Interviewer: An arginine near the end of a target helix lies where both antibody chains meet it. What are the molecules?

Designer: The target is an XRE-family helix-turn-helix transcriptional regulator from Sphingobacteriaceae, and the binder is an antibody Fv. All structures here are models, and every verdict on binding is computed from them rather than measured.

Interviewer: The target sequence is: MKIVYQSTYQLIGNNIKRLRKEQGLSQEELANRCERIDRSKISDIENAKEDFMLSTLLEVCAALDQELSVVCSLPSPKATHE

The starting Fv, numbered sequentially along each chain, is: VH: QVQLTESGPGLVAPSQSLSITCTVSGFSLAYYHMHWVRQPPGKGLEWLVVIYIYGSTHYNSALKSRLSISKDNSKSQVFLKMNSLQTDDTAMYYCARMYSKSYWGQGTTLTVSS VL: DIELTQSPATLSVTPGDSVSLSCRASQSIKKSLHWYQQKSHESPRLLIKYASKLNSGIPSRFSGSGSGTDFTLSINSVETEDFGMYFCQQSLGYPLTFGGGTKLEIK

Predicted structure:
């Protein structure tokens, strides 16, 4: 993983963790909804420790029933334009 | 707009096989899991199977020996097959998308009768 | 398998009454519990997700509470369109499971 992108990977990891916890799931329970991803891989993704393939990210999105755009979005910012 | 539509044979004799199709629109099967659930008349709901985006499956263990699921992403279709039908397989069969949102088809009735 | 036990099996009420329906899990499912309404000849309709989150388009007279093993669906001032079956469903683990249902009927 390129260090220049660390903050982007952490944003995605934080969103995955938040969405998983909103569903009341442990990392193992989320991994049980995945085909190729075990608990330790979920942990690595959430903690930005892995340069994962897009197909891996899409698998996590499907396990959460979430759009890729939601998983990649910034925290809910205040509206600043009217 | 998300739509799910089930279609199947309606009436089938015992010992034969069921094949039912769920056709979806408003989303791609490449990005979402799909589930099958059935409901015998006047009874509760029974979860049957999930198919994951890359084709892996998880079956209800009580029915695993008789079930198979597949899909065709390009046709937006999910297929459920059940072998060795018995009269207690008579039910409404639904396809559904679950977890954070809940989308269900209208269901298709299967009657297993001589 | 995670079993969900609903009570009562039938609840007879007059429109305007407030009611509570119970769902108990055989093991902790944290807040991974959802409530569905099903009217005769219709597919299930999601009311409450994750124990207490009201689904979009559902009237605010519906609410959910609980965590772990004991969950409650509450209907404040039942309306005539609320009569039907109510099911709980857990999504913590496979197989996904449903409760046996509570029939809400007019007295």
């Amino acid at each position: 993983m390129k260090i220049v992108y660390q903050s982007t990977y952490q944003l995605i990891g934080n969103n995955i963790k938040r969405l998983r916890k909103e569903q009341g799931l442990s990392q193992e329970e989320l991994a049980n909804r995945c085909e190729r991803i075990d608990r330790s891989k979920i942990s690595d993704i959430e903690n930005a420790k892995e340069d994962f393939m897009l197909s891996t990210l899409l698998e996590v999105c499907a396990a959460l029933d979430q759009e890729l755009s939601v998983v990649c979005s910034l925290p809910s910012p205040k509206a600043t334009h009217e | 707009q998300v739509q799910l539509t089930e279609s199947g044979p309606g009436l089938v004799a015992p010992s034969q096989s069921l094949s039912i199709t769920c056709t979806v629109s408003g989303f791609s099967l490449a990005y979402y899991h799909m589930h099958w659930v059935r409901q015998p008349p006047g009874k509760g709901l029974e979860w049957l199977v999930v198919i994951y985006i890359y084709g892996s499956t998880h079956y209800n263990s009580a029915l695993k020996s008789r079930l198979s699921i597949s899909k065709d992403n390009s046709k937006s279709q999910v297929f459920l097959k059940m072998n060795s039908l018995q009269t207690d397989d008579t039910a409404m069969y639904y396809c559904a998308r679950m977890y954070s949102k809940s989308y269900w088809g209208q269901g298709t009735t299967l009657t297993v009768s001589s | 398998d995670i079993e969900l036990t609903q009570s009562p099996a039938t609840l007879s009420v007059t429109p305007g009454d407030s009611v509570s329906l119970s769902c108990r899990a055989s093991q902790s499912i944290k807040k991974s519990l959802h409530w569905y309404q099903q009217k005769s000849h219709e597919s299930p309709r999601l009311l409450i997700k994750y124990a207490s989150k009201l689904n979009s388009g559902i009237p605010s007279r519906f609410s959910g509470s609980g965590s772990g093993t004991d969950f409650t669906l509450s209907i404040n001032s039942v309306e005539t369109e609320d009569f039907g079956m109510y099911f709980c469903q857990q999504s913590l683990g496979y197989p996904l499971t449903f409760g046996g249902g509570t029939k809400l009927e007019i007295k």

How do they meet?

Designer: That arginine is target R33. Heavy-chain CDR-H2 lies against target E35 and E59, CDR-H3 holds target D65, and the light chain reaches target Q23 and E29.

Interviewer: Trial 1 combines heavy-chain Y32F/I53T with light-chain Y50M. What happens?

Designer: It ranks far lower than the start. Originally, Y32 rests against target D65, I53 against target E59 and A62, and Y50 hydrogen-bonds to target Q23. The variant cannot be placed reliably, so no single swap can be blamed.

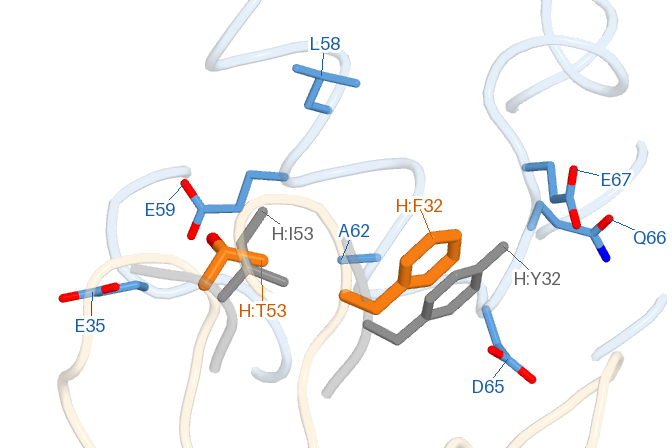
Heavy-chain Y32F/I53T near target E59, A62 and D65, with old side chains gray, new ones orange and target residues blue. Each close-up shows one of several predicted models, with close polar atoms joined by dashes; only those that persist from model to model count as bonds in the text.

Interviewer: And heavy-chain I53V/Y99H?

Designer: The modelled interface deteriorates sharply. V53 gives up target E59 and A62, while H99 in CDR-H3 loses target R33 and A63 and only grazes D65. Both side chains shrink, probably leaving gaps, and the start remains the running best.

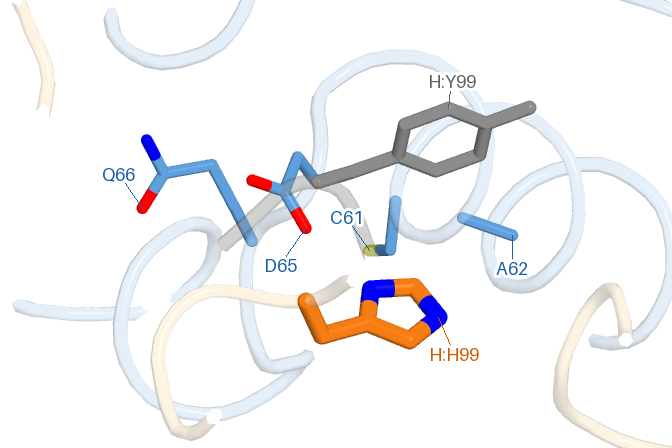
Heavy-chain Y99H near target A62 and D65, with the old binder laid onto the new pose.

Interviewer: What about heavy-chain Y32N alone?

Designer: It is predicted to destabilize the complex greatly. Asparagine hardly reaches target D65, and heavy-chain Y99 and S100 lose packing too. The CDR-H1 ring may support the neighbouring loop.

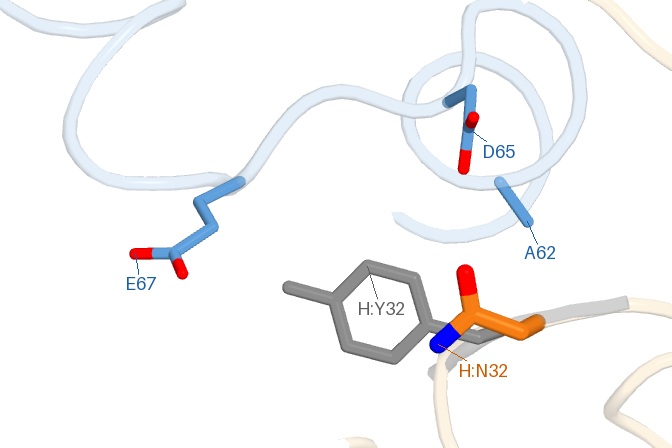
Heavy-chain Y32N beside target A62, D65 and E67.

Interviewer: How does heavy-chain Y54Q fare?

Designer: It is predicted to bind much worse. The CDR-H2 tyrosine lies against target E35, R36 and E59 and hydrogen-bonds to the target S55 backbone. Glutamine merely brushes the glutamates, suggesting that their carbon stems need a broad, flat partner.

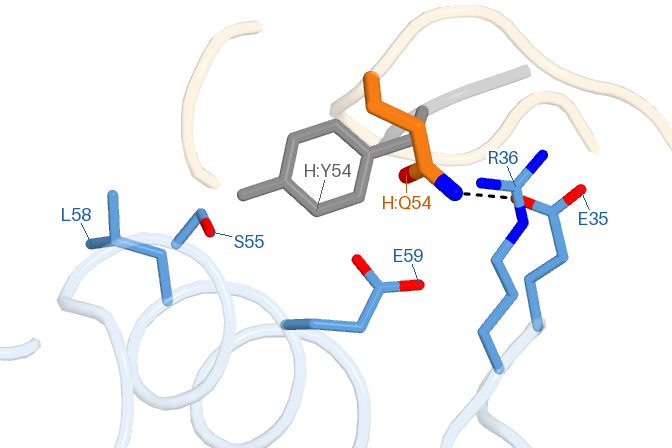
Heavy-chain Y54Q among target E35, R36, S55 and E59.

Interviewer: Trial 5 is heavy-chain S56K.

Designer: The modelled interface improves, making this the running best. Lysine trades serine's side-chain hydrogen bond with target E35 for one to the target C34 backbone, keeping its own backbone bond and packing with E35. Positive charge plausibly suits this acidic patch, although no salt bridge appears.

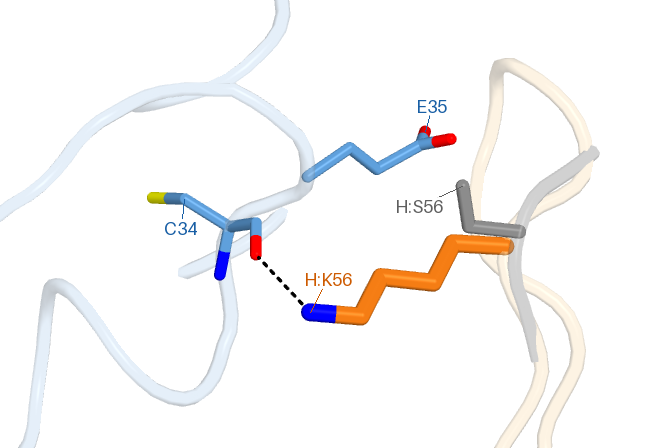
Heavy-chain S56K beside target C34 and E35.

Interviewer: With K56 in place, what does heavy-chain H33I/Y54F do?

Designer: The pair is predicted to be deleterious. H33 in CDR-H1 spans target R33, A62 and A63, whereas isoleucine keeps only A62. F54 still covers target E35 and E59 and adds R36, but lacks the hydroxyl for target S55. Either swap could be responsible.

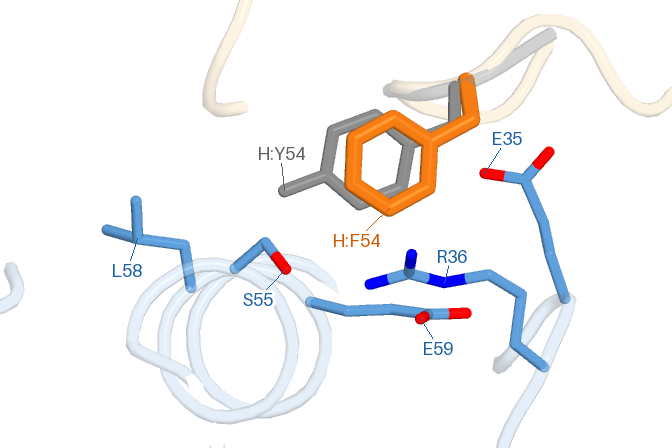
Heavy-chain Y54F near target E35, R36, S55 and E59.

Interviewer: And heavy-chain Y54K with light-chain L92Y?

Designer: That ranks lower than the running best. K54 forms a salt bridge with target E59 but loses the bond to target S55, while Y92 leans on target E29 as leucine does. The charge pair may not make up for the ring, though the swaps are not separated.

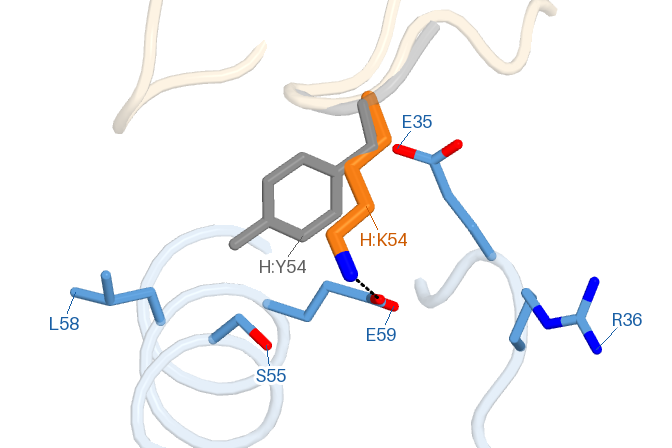
Heavy-chain Y54K near target E35, S55 and E59.

Interviewer: Trial 8 pairs heavy-chain I53L with light-chain L92V.

Designer: They are predicted to be neutral and are not kept. L53 still meets target A62, and V92 target E29. A backbone bond to target E35 appears at L53 and vanishes at heavy-chain G55, while heavy-chain Y54 loosens, so gains and losses may cancel.

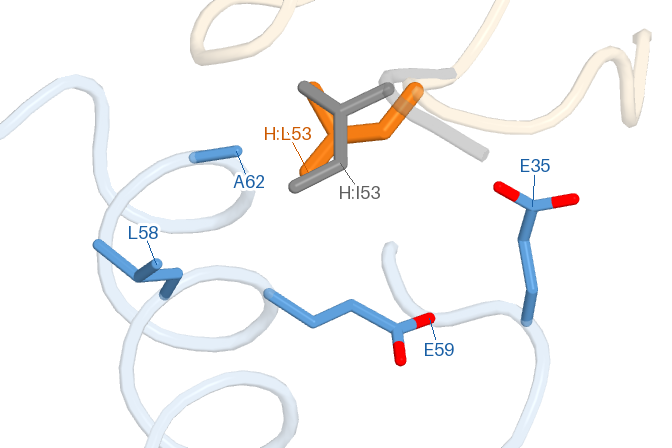
Heavy-chain I53L near target E35, E59 and A62.

Interviewer: What comes of heavy-chain S100T with light-chain S32Q?

Designer: The ranking hardly moves, so neither is retained. T100 preserves the hydrogen bonds to target D65 and adds packing. In CDR-L1, Q32 reaches where serine scarcely does, bonding to target R33 and the Q23 backbone and resting on target L25. Heavy-chain Y99 loses target A63, but the contacts do not clearly explain the tie.

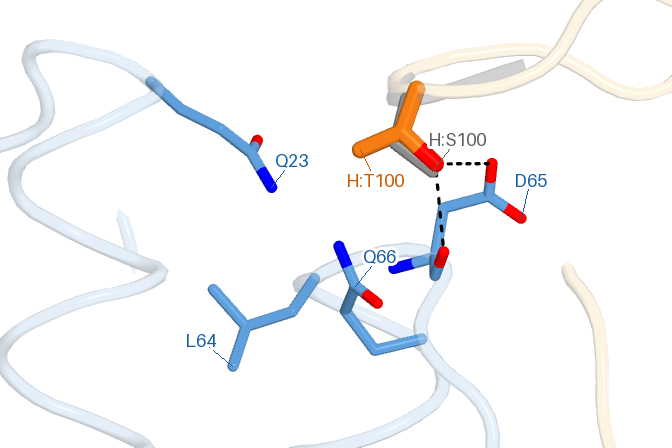
Heavy-chain S100T near target Q23 and D65.

Interviewer: And heavy-chain Y31H/Y99W?

Designer: Predicted binding is about the same, and the running best stands. H31 in CDR-H1 largely lets go of target L58. W99 keeps target R33 and D65 but not A63, so a larger ring seems to fit. Light-chain K53 gains a salt bridge to target E22, perhaps offsetting hydrogen bonds lost in CDR-H2.

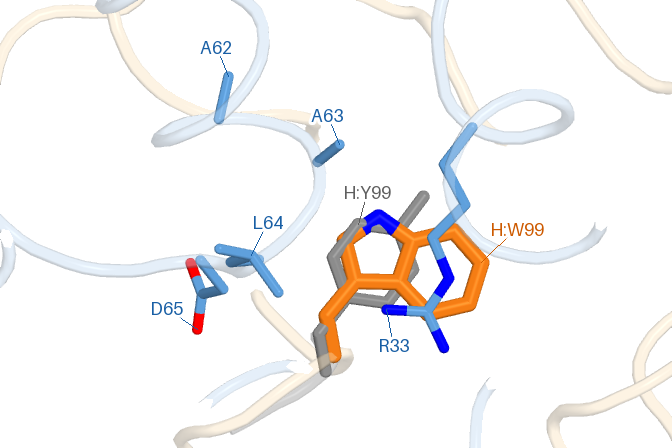
Heavy-chain Y99W near target R33, A63 and D65.

Interviewer: Trial 11 has heavy-chain H33N/Y99F and light-chain S32Q.

Designer: This set is predicted to bind worse. Q32 makes the same contacts as before, but N33 and F99 both withdraw from target R33 and A63. Thinner packing there is a plausible cause.

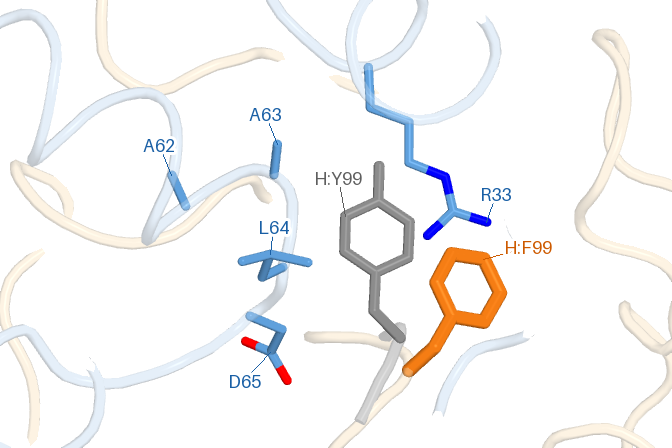
Heavy-chain Y99F near target R33, A63 and D65.

Interviewer: What does heavy-chain G55D do?

Designer: It is predicted to be neutral and is dropped. Glycine's backbone bond to target E35 goes, as does heavy-chain K56's bond to target C34. An acid beside a glutamate might be expected to cost more, but new light-chain packing on target E22 and E29 may compensate.

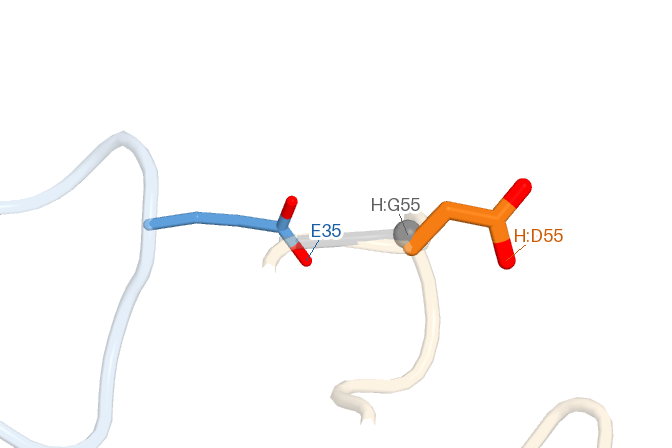
Heavy-chain G55D beside target E35.

Interviewer: And heavy-chain S100G?

Designer: The modelled interface holds level, leaving the running best unchanged. Serine's hydrogen bonds to target D65 disappear, and glycine makes no lasting contact. Those bonds may be worth little, or added light-chain packing on target E22 may cover the loss.

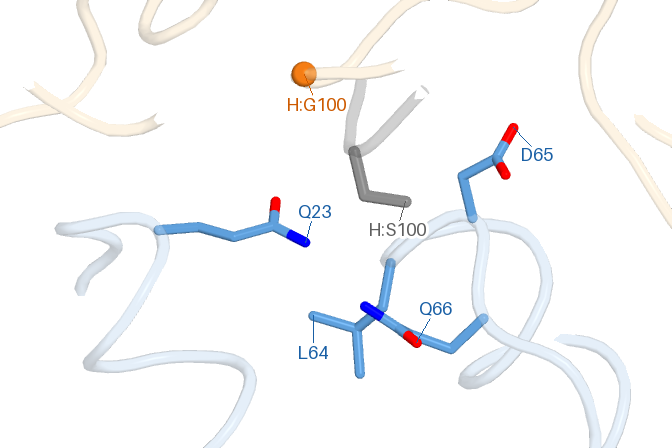
Heavy-chain S100G near target Q23 and D65.

Interviewer: Trial 14 joins heavy-chain Y54F to light-chain S91A.

Designer: Together they are predicted to stabilize the complex, and both enter the running best. F54 again drops target S55 and covers E35, R36 and E59. In CDR-L3, A91 makes a backbone hydrogen bond to target R33, which serine only skims by this stage. Light-chain K30 and K31 gain bonds to the target backbone, while light-chain Y50 loses its bond to target Q23. Neither swap is isolated, but the hydroxyl at 54 looks dispensable.

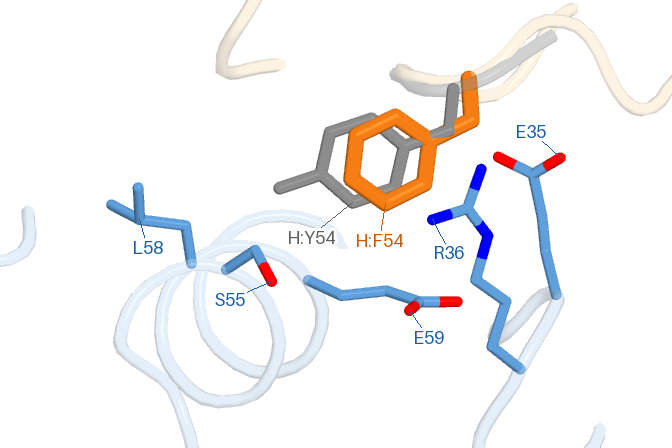
Heavy-chain Y54F against target E35, R36 and E59.

Interviewer: From there, what about heavy-chain F54H with light-chain K31Q/Y94N?

Designer: It ranks far lower. The swaps replace the ring against target E35, R36 and E59, a lysine bonded to the target K21 backbone, and a tyrosine loosely near target R33. No trustworthy pose emerges, so the cause stays unresolved.

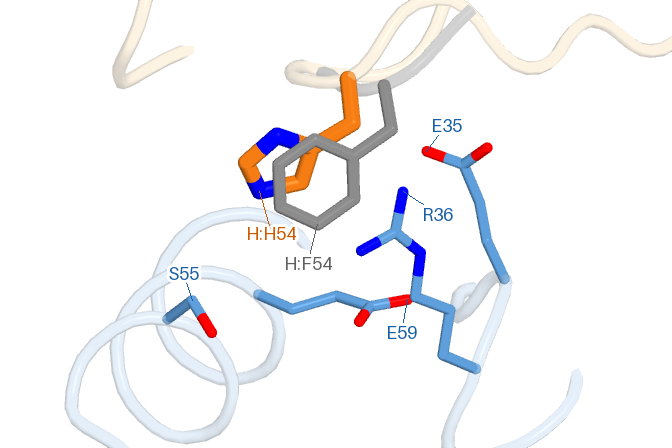
Heavy-chain F54H near target E35, R36 and E59, with the variant laid onto the earlier design's pose.

Interviewer: And heavy-chain M98G with light-chain K31L/S32Q?

Designer: This combination is predicted to be beneficial and becomes the running best. L31 keeps only lysine's contact with target G24, while Q32 again links target Q23, L25 and R33. Position 98 in CDR-H3 hardly meets the target either way, but glycine may let the loop resettle. Heavy-chain Y99 gains a backbone bond to target D65, as heavy-chain R97 loses its salt bridge and Y32 its packing there. Earlier sets containing S32Q bring no gain, so the credit belongs to the group.

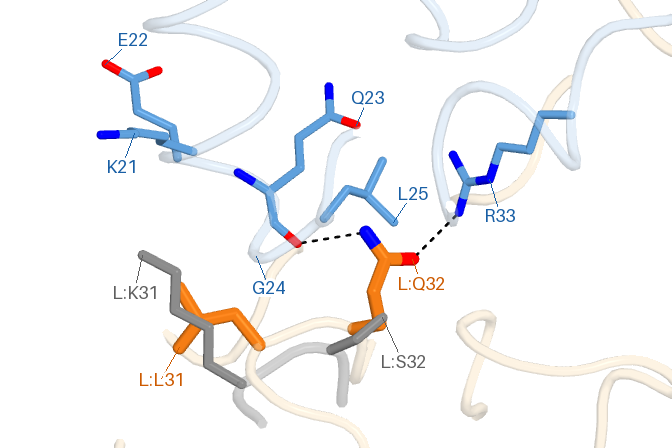
Light-chain K31L/S32Q near target Q23, G24, L25 and R33.

Interviewer: Trial 17 is heavy-chain Y52L/Y99F/S100T.

Designer: It ranks about level and is not adopted. L52 in CDR-H2 keeps target C34 and E35 but loses target R33 and the bond to the N32 backbone, which light-chain Y94 now engages. F99 still rests on target R33, and both it and T100 keep backbone bonds to target D65, which may explain the tolerance.

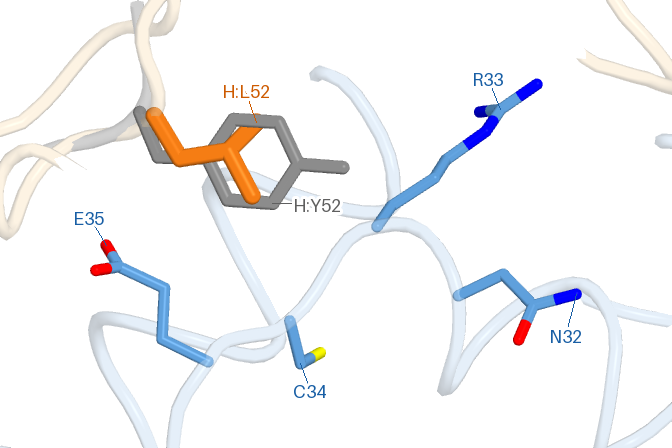
Heavy-chain Y52L near target N32, R33, C34 and E35.

Interviewer: Which design is best overall?

Designer: The one from trial 16, carrying heavy-chain Y54F/S56K/M98G and light-chain K31L/S32Q/S91A. It has a confidently modelled interface and is predicted to bind far better than the start.

Its sequence is: VH: QVQLTESGPGLVAPSQSLSITCTVSGFSLAYYHMHWVRQPPGKGLEWLVVIYIFGKTHYNSALKSRLSISKDNSKSQVFLKMNSLQTDDTAMYYCARGYSKSYWGQGTTLTVSS VL: DIELTQSPATLSVTPGDSVSLSCRASQSIKLQLHWYQQKSHESPRLLIKYASKLNSGIPSRFSGSGSGTDFTLSINSVETEDFGMYFCQQALGYPLTFGGGTKLEIK

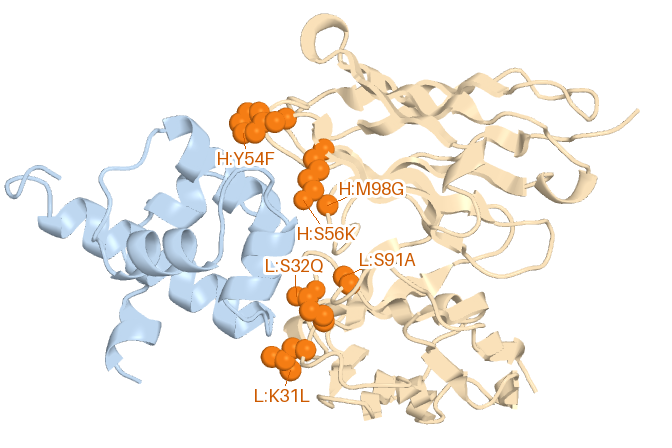
The whole final complex, with the target pale blue, the binder pale orange and side chains that differ from the start as orange spheres.

Interviewer: What does this target want from a binder?

Designer: The predictions favor phenylalanine or tyrosine at heavy-chain 54 against target E35, R36 and E59, with isoleucine or leucine at 53 and lysine at 56. Around target R33, they favor keeping heavy-chain H33 and a large aromatic at heavy-chain 99, which also reaches target D65. The best design adds light-chain Q32 and A91 as hydrogen-bonding partners for R33, plus heavy-chain G98 and light-chain L31, though these are supported only in combination. Heavy-chain 55 and 100 look more forgiving.

The clearest swaps to avoid are asparagine at heavy-chain 32 and glutamine at heavy-chain 54. Sets that replace heavy-chain H33, or put lysine or histidine at 54, also rank lower. Although the site is acidic, the predictions favor keeping rings against it over trading them for polar side chains.